The target is a Knr4/Smi1-like domain-containing protein from Bacillales.

Target sequence: MDRKEYIKNVFEAYYARYNQVTEEGFCRWMRPDVPDDMKVADIDEEWSRWKLIPSIVSQEDVAALEEEFGLNFPEWYKAFISTYHHYFDVIPEQGIDEPFHRIKDMYNPLLCKLGYLPFSWDTEYGKIRCIDLQESLDEEKCGIYEIDHEILFEMDEENTERNELKESLIFLYPNFKTYFDHTFLGRA

Starting binder sequence: MTISEKLDEFRRNFYDEFGDELDEEQRERIERHQERFQEILRLAGDDPDELRRRLRRLMRRIRKAGPRADLADLYINAAGRLVQKGINALP

In silico complex, binder last:
């Protein structure tokens, strides 16, 4: 099963579980700015039933994003950001109109210069998550790390070295695929 | 049936259906959020505006925890929706 088919099946299974429990299906509390195209129906002003929308993001779109970041993204991450549109807050949303908007907002010149791909920012708890793309040539060995955003923003962008940055990172997962499975499947 | 009673019934039915599939971390998350929903109902009484305000605040925090495709996430979001429906049925 290729990477996009795997991700497709995970999203579909996640949505389908709501049909087992609720009459309203996949109904979630939503931001007011989620566009009507993401919704099967508004139920009331704060709750909407979502639908799965296949991504129109192309390989060329992803390559342009890689060039903008100056990084070569893991294949699993590229598959994730190009399979479905969605509006989850703590994972980079893949919105219909500007699918990379949240990902571009996470760009950090210190992290990217040092070979870290920022991909998640929990602004409520102040945590930025990134992939250490220099840890290995094998993406299965490129770990997922977390840093307090206040600590990161206080660092000297011009003079901080990898060893200094690494002292502030907390290891979370051995690779992006493991992070994805834990996040969407609840696998240990 | 009150909103609180409907929420307790949902919890029982959910454990009857899925209880054997839950690990300890998932059970802890379900119970923690169940208590938070019940606290909203106790503190706000029958005041729909106070109920809506407190539910919005809690749902905002739940949304920021990130998506998971597990049974605890399903329970928590379905429970929040159940509470919202109960509030909407008040006069």
């Amino acid at each position: 099963m290729d990477r996009k088919e795997y991700i497709k099946n995970v999203f579909e299974a996640y949505y389908a579980r709501y049909n087992q429990v609720t009459e309203e299906g996949f109904c979630r509390w939503m931001r007011p700015d989620v566009p009507d195209d993401m919704k099967v129906a508004d139920i009331d002003e704060e709750w909407s039933r979502w639908k799965l929308i296949p991504s129109i993001v192309s390989q060329e779109d992803v390559a342009a994003l890689e060039e903008e970041f100056g990084l070569n993204f893991p294949e699993w991450y590229k598959a994730f950001i190009s399979t479905y549109h969605h509006y989850f807050d703590v994972i980079p949303e893949q919105g219909i109109d500007e699918p990379f908007h949240r990902i571009k907002d996470m760009y950090n010149p210190l992290l990217c210069k040092l070979g870290y791909l920022p991909f998640s920012w929990d602004t409520e708890y102040g945590k930025i998550r990134c992939i250490d793309l220099q840890e290995s040539l094998d993406e299965e060995k490129c770990g997922i790390y977390e840093i307090d955003h206040e600590i990161l923003f206080e660092m000297d962008e011009e003079n901080t070295e990898r060893n200094e940055l690494k002292e502030s990172l907390i290891f979370l997962y051995p690779n992006f695929k493991t992070y994805f499975d834990h996040t969407f499947l609840g696998r240990a | 049936m009150t909103i609180s009673e409907k929420l307790d019934e949902f919890r029982r039915n959910f454990y009857d259906e899925f209880g054997d599939e839950l690990d300890e971390e998932q059970r802890e998350r379900i119970e923690r959020h169940q208590e938070r929903f019940q606290e909203i109902l106790r503190l706000a009484g029958d005041d729909p505006d106070e109920l809506r305000r407190r539910l919005r605040r809690l749902m905002r925090r739940i949304r920021k925890a990130g998506p998971r495709a597990d049974l605890a996430d399903l329970y928590i979001n379905a429970a929040g929706r159940l509470v919202q429906k109960g509030i909407n049925a008040l006069p």

All structures and effects on binding described here are computer predictions, not laboratory measurements.

## Mutant 1

Q: What does F14L do in the binder's first helix?

A: Predicted affinity stays about level, so the starting design remains the current lead. Leucine rests against target V21 as phenylalanine did, suggesting that this contact needs no aromatic ring.

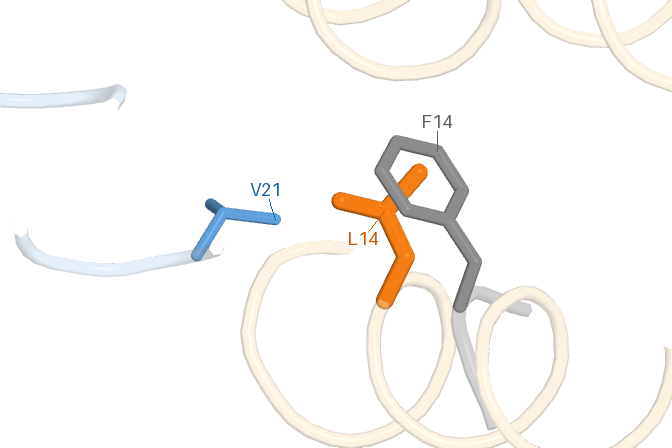
F14L beside target V21, with the old side chain gray, the new one orange and target residues blue. Here and below, any dashes link polar atoms that lie close in one sampled model; only those that persist from model to model count as bonds in the text.

## Mutant 2

Q: How does E21L/R63V/R68M compare?

A: It scores above the start and becomes the current lead. In helix 1, L21 adds a backbone hydrogen bond to target R187. In helix 3, V63 keeps touching target W29 and R31 but gives up arginine's salt bridge to D89. In the following loop, M68 trades a backbone hydrogen bond to target Y14 for packing against V90. No single swap can be credited.

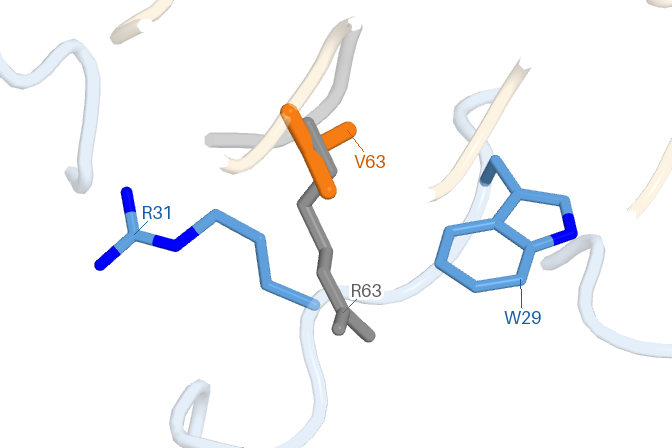
R63V near target W29 and R31, with the old binder overlaid on the new pose.

## Mutant 3

Q: What happens with V63E?

A: Predicted affinity increases, and this is the new lead. Glutamate preserves the packing against target W29 and R31 and adds a salt bridge to R28. An acid probably suits this spot between arginines.

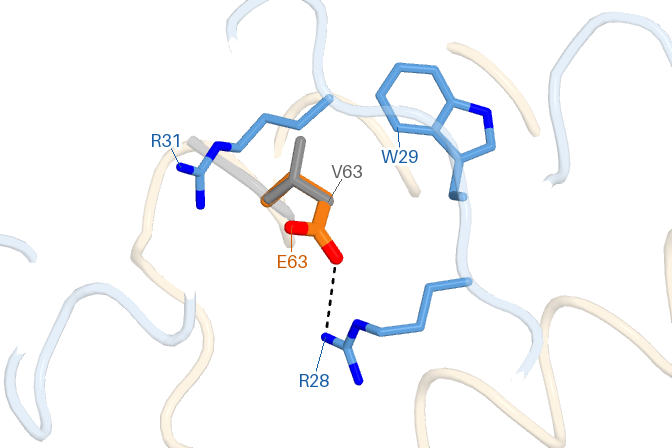
V63E with target R28, W29 and R31.

## Mutant 4

Q: What is the effect of L21K?

A: It scores about even with the current lead, which stays. Lysine brings positive charge near target R17 but retains the contact with G186 and the backbone bond to R187, so the main chain may matter most here.

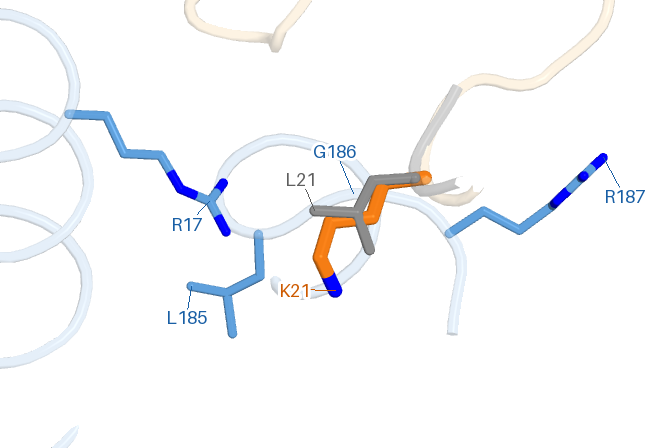
L21K with target R17, G186 and R187.

## Mutant 5

Q: How does A69K fare in the loop before helix 4?

A: Predicted affinity decreases sharply. Alanine nestles against target F88, I91 and F184, whereas lysine loses F184 and approaches the positive R28. Binder P67 also leaves target F88, suggesting that the longer side chain displaces the loop.

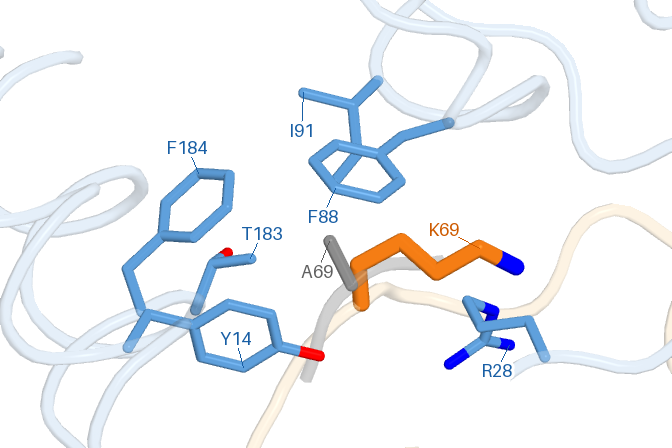
A69K among target R28, F88, I91 and F184.

## Mutant 6

Q: What about R56D/A69L/N77D?

A: It scores far below the current lead. No reliable bound arrangement is predicted, so the new contacts are unknown. The swaps remove R56's salt bridge to target E46, enlarge residue 69 and put a charge on helix 4 beside target R28, but their effects cannot be separated.

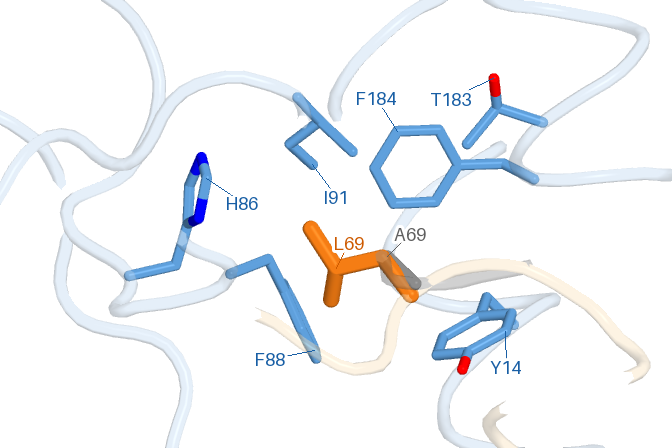
A69L near target F88, I91 and F184, with the mutant overlaid on the earlier design's pose.

## Mutant 7

Q: Where does R56D/M68R/N77R land?

A: This combination is expected to hurt greatly. R68 forms salt bridges with target D122 and E124, but D56 loses the bridge to E46, and R77 puts positive charge beside target R28. The changes at 56 and 77 plausibly outweigh any gain at 68.

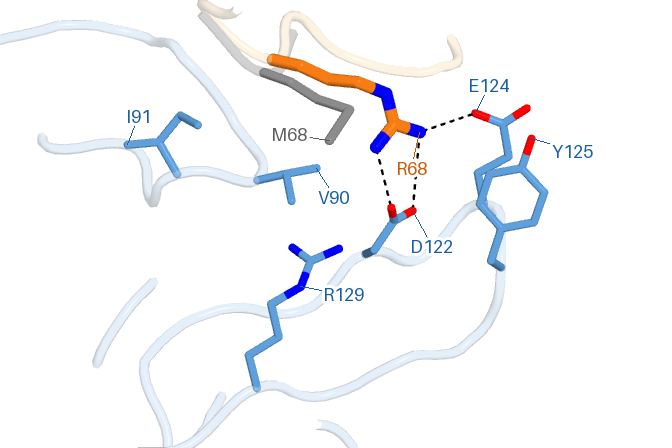
M68R with target V90, D122 and E124.

## Mutant 8

Q: What does N77D do alone?

A: Predicted affinity decreases. Aspartate adds a salt bridge to target R28 and a hydrogen bond to Y18, which look favorable. However, binder P67 loses its packing on target F88 and its backbone bond to D89, so the local gain may come at the loop's expense.

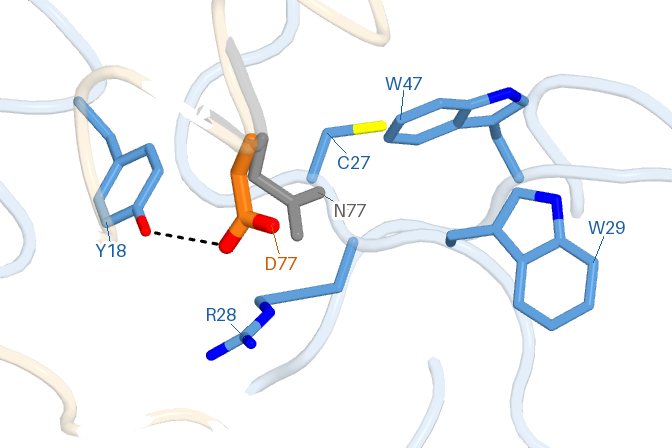
N77D with target Y18, C27 and R28.

## Mutant 9

Q: How does M59F/L71F/D73E turn out?

A: It scores far below the current lead. In helix 3, F59 still lies against target W29 and W47. In helix 4, F71 adds target L185 to its R17 contact, and E73 keeps the bridge to R28. These contacts do not explain the drop, though crowding is possible, as binder A69 loses target I91 and binder L74 loses target Y14.

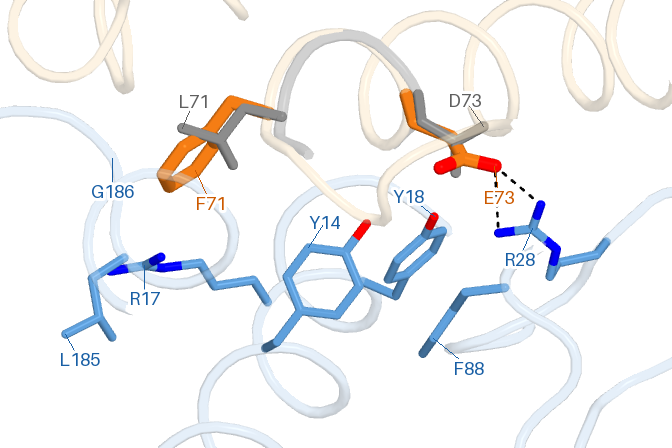
L71F and D73E near target R17, R28 and L185.

## Mutant 10

Q: What follows from A69L by itself?

A: The swap is expected to hurt. Leucine touches target Y14 and F184 but leaves F88 and I91, while binder L21 loses its backbone bond to target R187. Even a hydrophobic replacement seems too large for alanine's place.

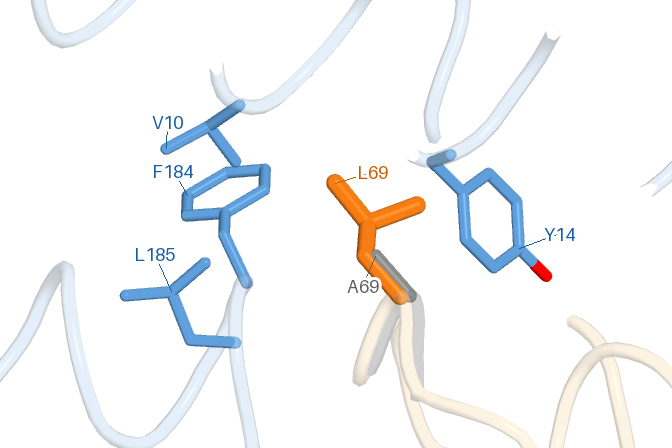
A69L near target Y14 and F184, with the old binder overlaid on the new pose.

## Mutant 11

Q: What comes of D23T/E63R/D73E?

A: Predicted affinity decreases steeply. T23, in the loop after helix 1, loses aspartate's hydrogen bond to target H182. R63 pairs with target D89 but sits near the positive R31, and neither it nor E73 bridges to R28. Leaving R28 without these partners may be costly, though no swap is isolated.

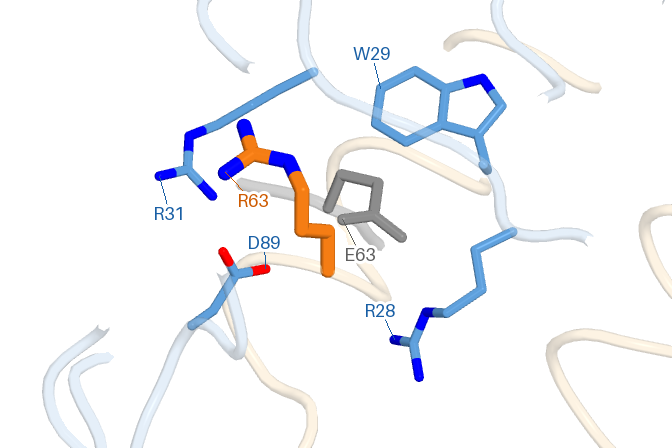
E63R with target R28, W29, R31 and D89.

## Mutant 12

Q: What does the loop swap P67A do?

A: It is expected to make little difference, and the current lead stays. Alanine retains the packing on target F88 and the backbone bonds to D89 and V90, so proline's ring appears dispensable.

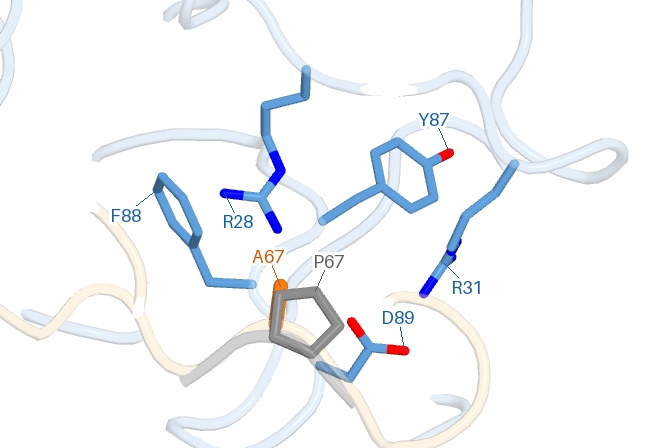
P67A beside target F88 and D89.

## Mutant 13

Q: How does L74W in helix 4 compare?

A: It scores far below the current lead. Tryptophan keeps leucine's contacts with target Y14, R17 and Y18 and reaches V21. Yet binder F18 loses V21, and binder E63 loses its bridge to target R28. The bulky ring probably pushes the surfaces out of alignment.

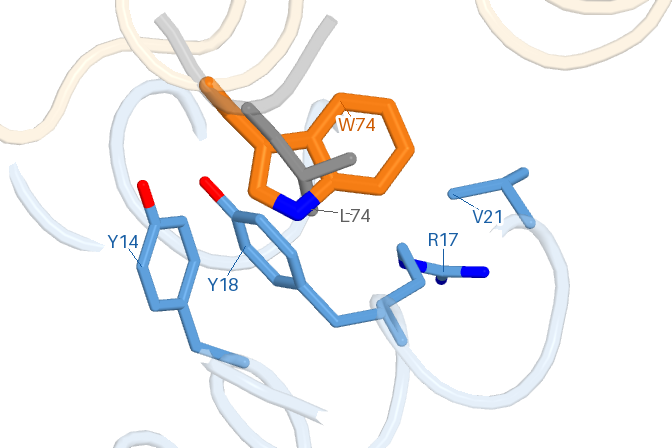
L74W with target Y14, R17, Y18 and V21.

## Mutant 14

Q: What is the effect of A78L, one turn further along?

A: Predicted affinity decreases. Alanine only grazes target V21 and T22, whereas leucine packs against both and Y18. Meanwhile, binder F10 loses target V21 and binder L74 loses target R17, so the added bulk seems to displace existing contacts.

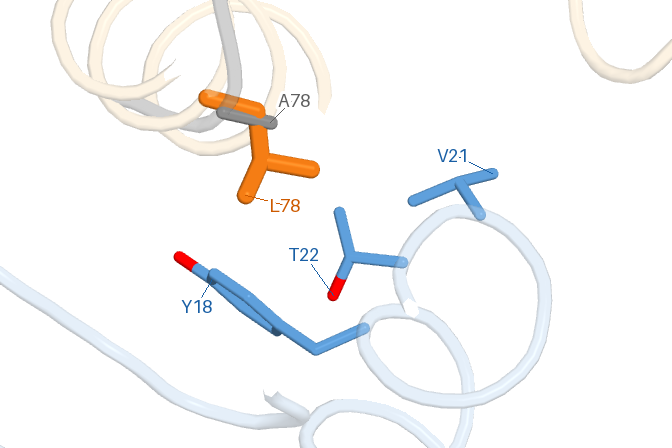
A78L with target Y18, V21 and T22.

## Mutant 15

Q: What happens with M68K?

A: The swap is expected to help, and this mutant becomes the current lead. Lysine still packs against target V90 and adds salt bridges to D122 and E124. Its long carbon chain and positive tip likely suit a hydrophobic spot bordered by acids. Arginine made the same bridges in mutant 7, where other swaps obscured their value.

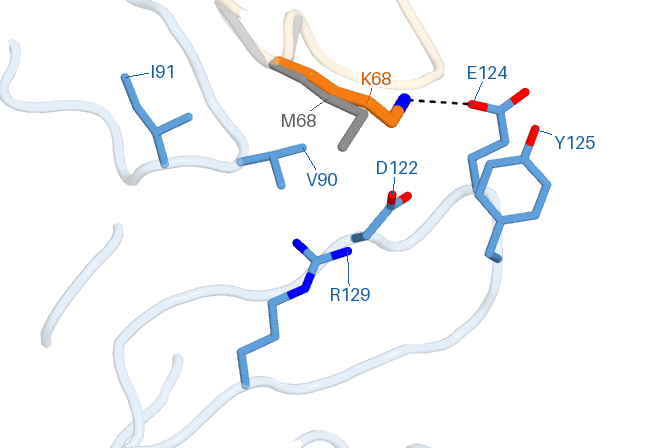
M68K with target V90, D122 and E124.

## Mutant 16

Q: How does N77R/R81Q/Q84E in helix 4 fare?

A: Predicted affinity decreases sharply. R77 loses asparagine's hydrogen bond to the backbone of target C27 and sits near the positive R28. Q81 replaces salt bridges to target E24 and D44 with a hydrogen bond to E24. E84 keeps its hold on target W47 but brings negative charge near D44 and E46. Each swap worsens the charge match, so all may contribute.

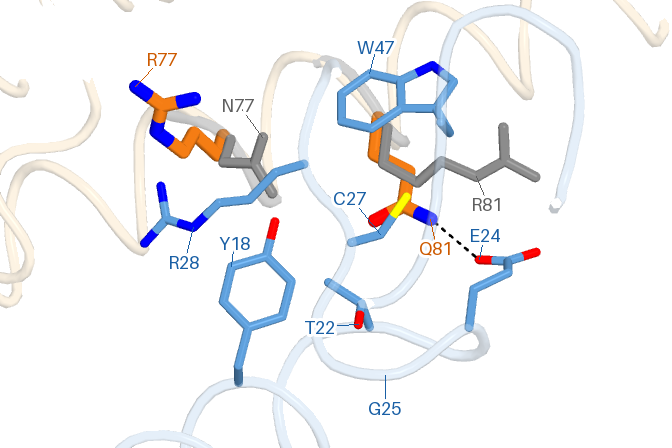
R81Q and N77R near target E24, C27, R28 and W47.

## Mutant 17

Q: What does A69N do?

A: It scores far below the current lead. Asparagine adds a hydrogen bond to target R28 but loses F184, and binder P67 comes off target F88. Charged, hydrophobic and neutral polar replacements all fall short of alanine, pointing to size as the likely limit.

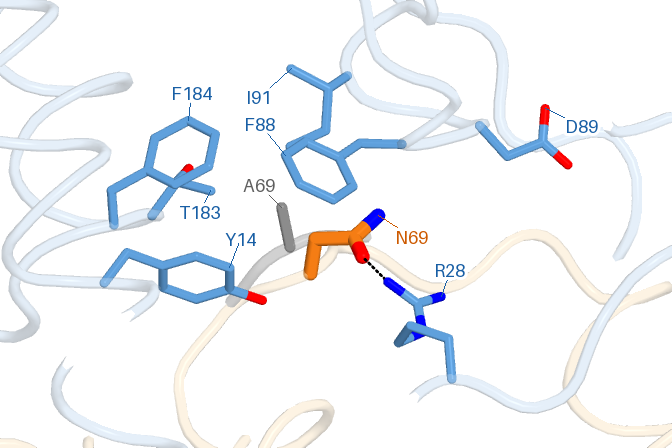
A69N among target R28, F88, I91 and F184.

## What the target wants

The best design overall is mutant 15, which carries E21L/R63E/R68K relative to the start. Its predicted affinity is far higher than the start's, and its interface is modelled with confidence.

Final binder sequence: MTISEKLDEFRRNFYDEFGDLLDEEQRERIERHQERFQEILRLAGDDPDELRRRLRRLMRRIEKAGPKADLADLYINAAGRLVQKGINALP

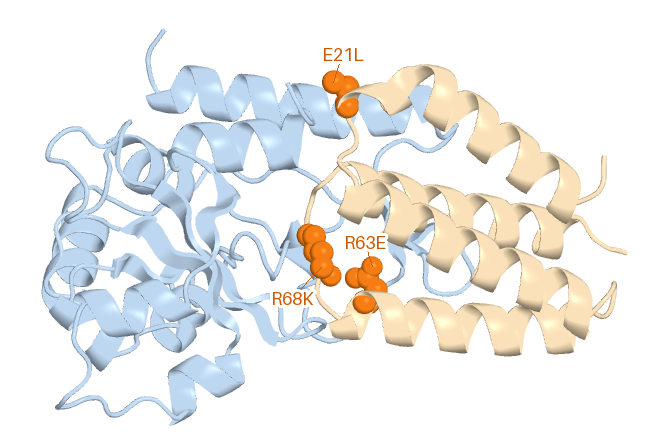
The final complex, with the target pale blue, the binder pale orange and side chains that differ from the start as orange spheres.

The predictions favor a binder whose 67–70 loop sits close against the target. Position 69 needs a small side chain, alanine, against target F88, I91 and F184. Position 68 suits a long, positive one, lysine, reaching target D122 and E124. Positions 21 and 67 bond through their backbones and tolerate the replacements tried.

Around target R28, the predictions favor glutamate at binder 63, with aspartate retained at 73 and neutral asparagine at 77. Binder R56 and R81 complement target E45/E46 and E24/D44, though neither was tested alone. Hydrophobic contact comes from binder M59 on target W29 and W47, binder L74 on target Y14, R17 and Y18, and binder F10 and F18 on target V21.

The predictions argue against extra bulk at 69, 74 or 78, an acid at 77, and combinations that trade salt bridges for like-charge neighbors. A new contact is often a poor bargain when it dislodges existing ones.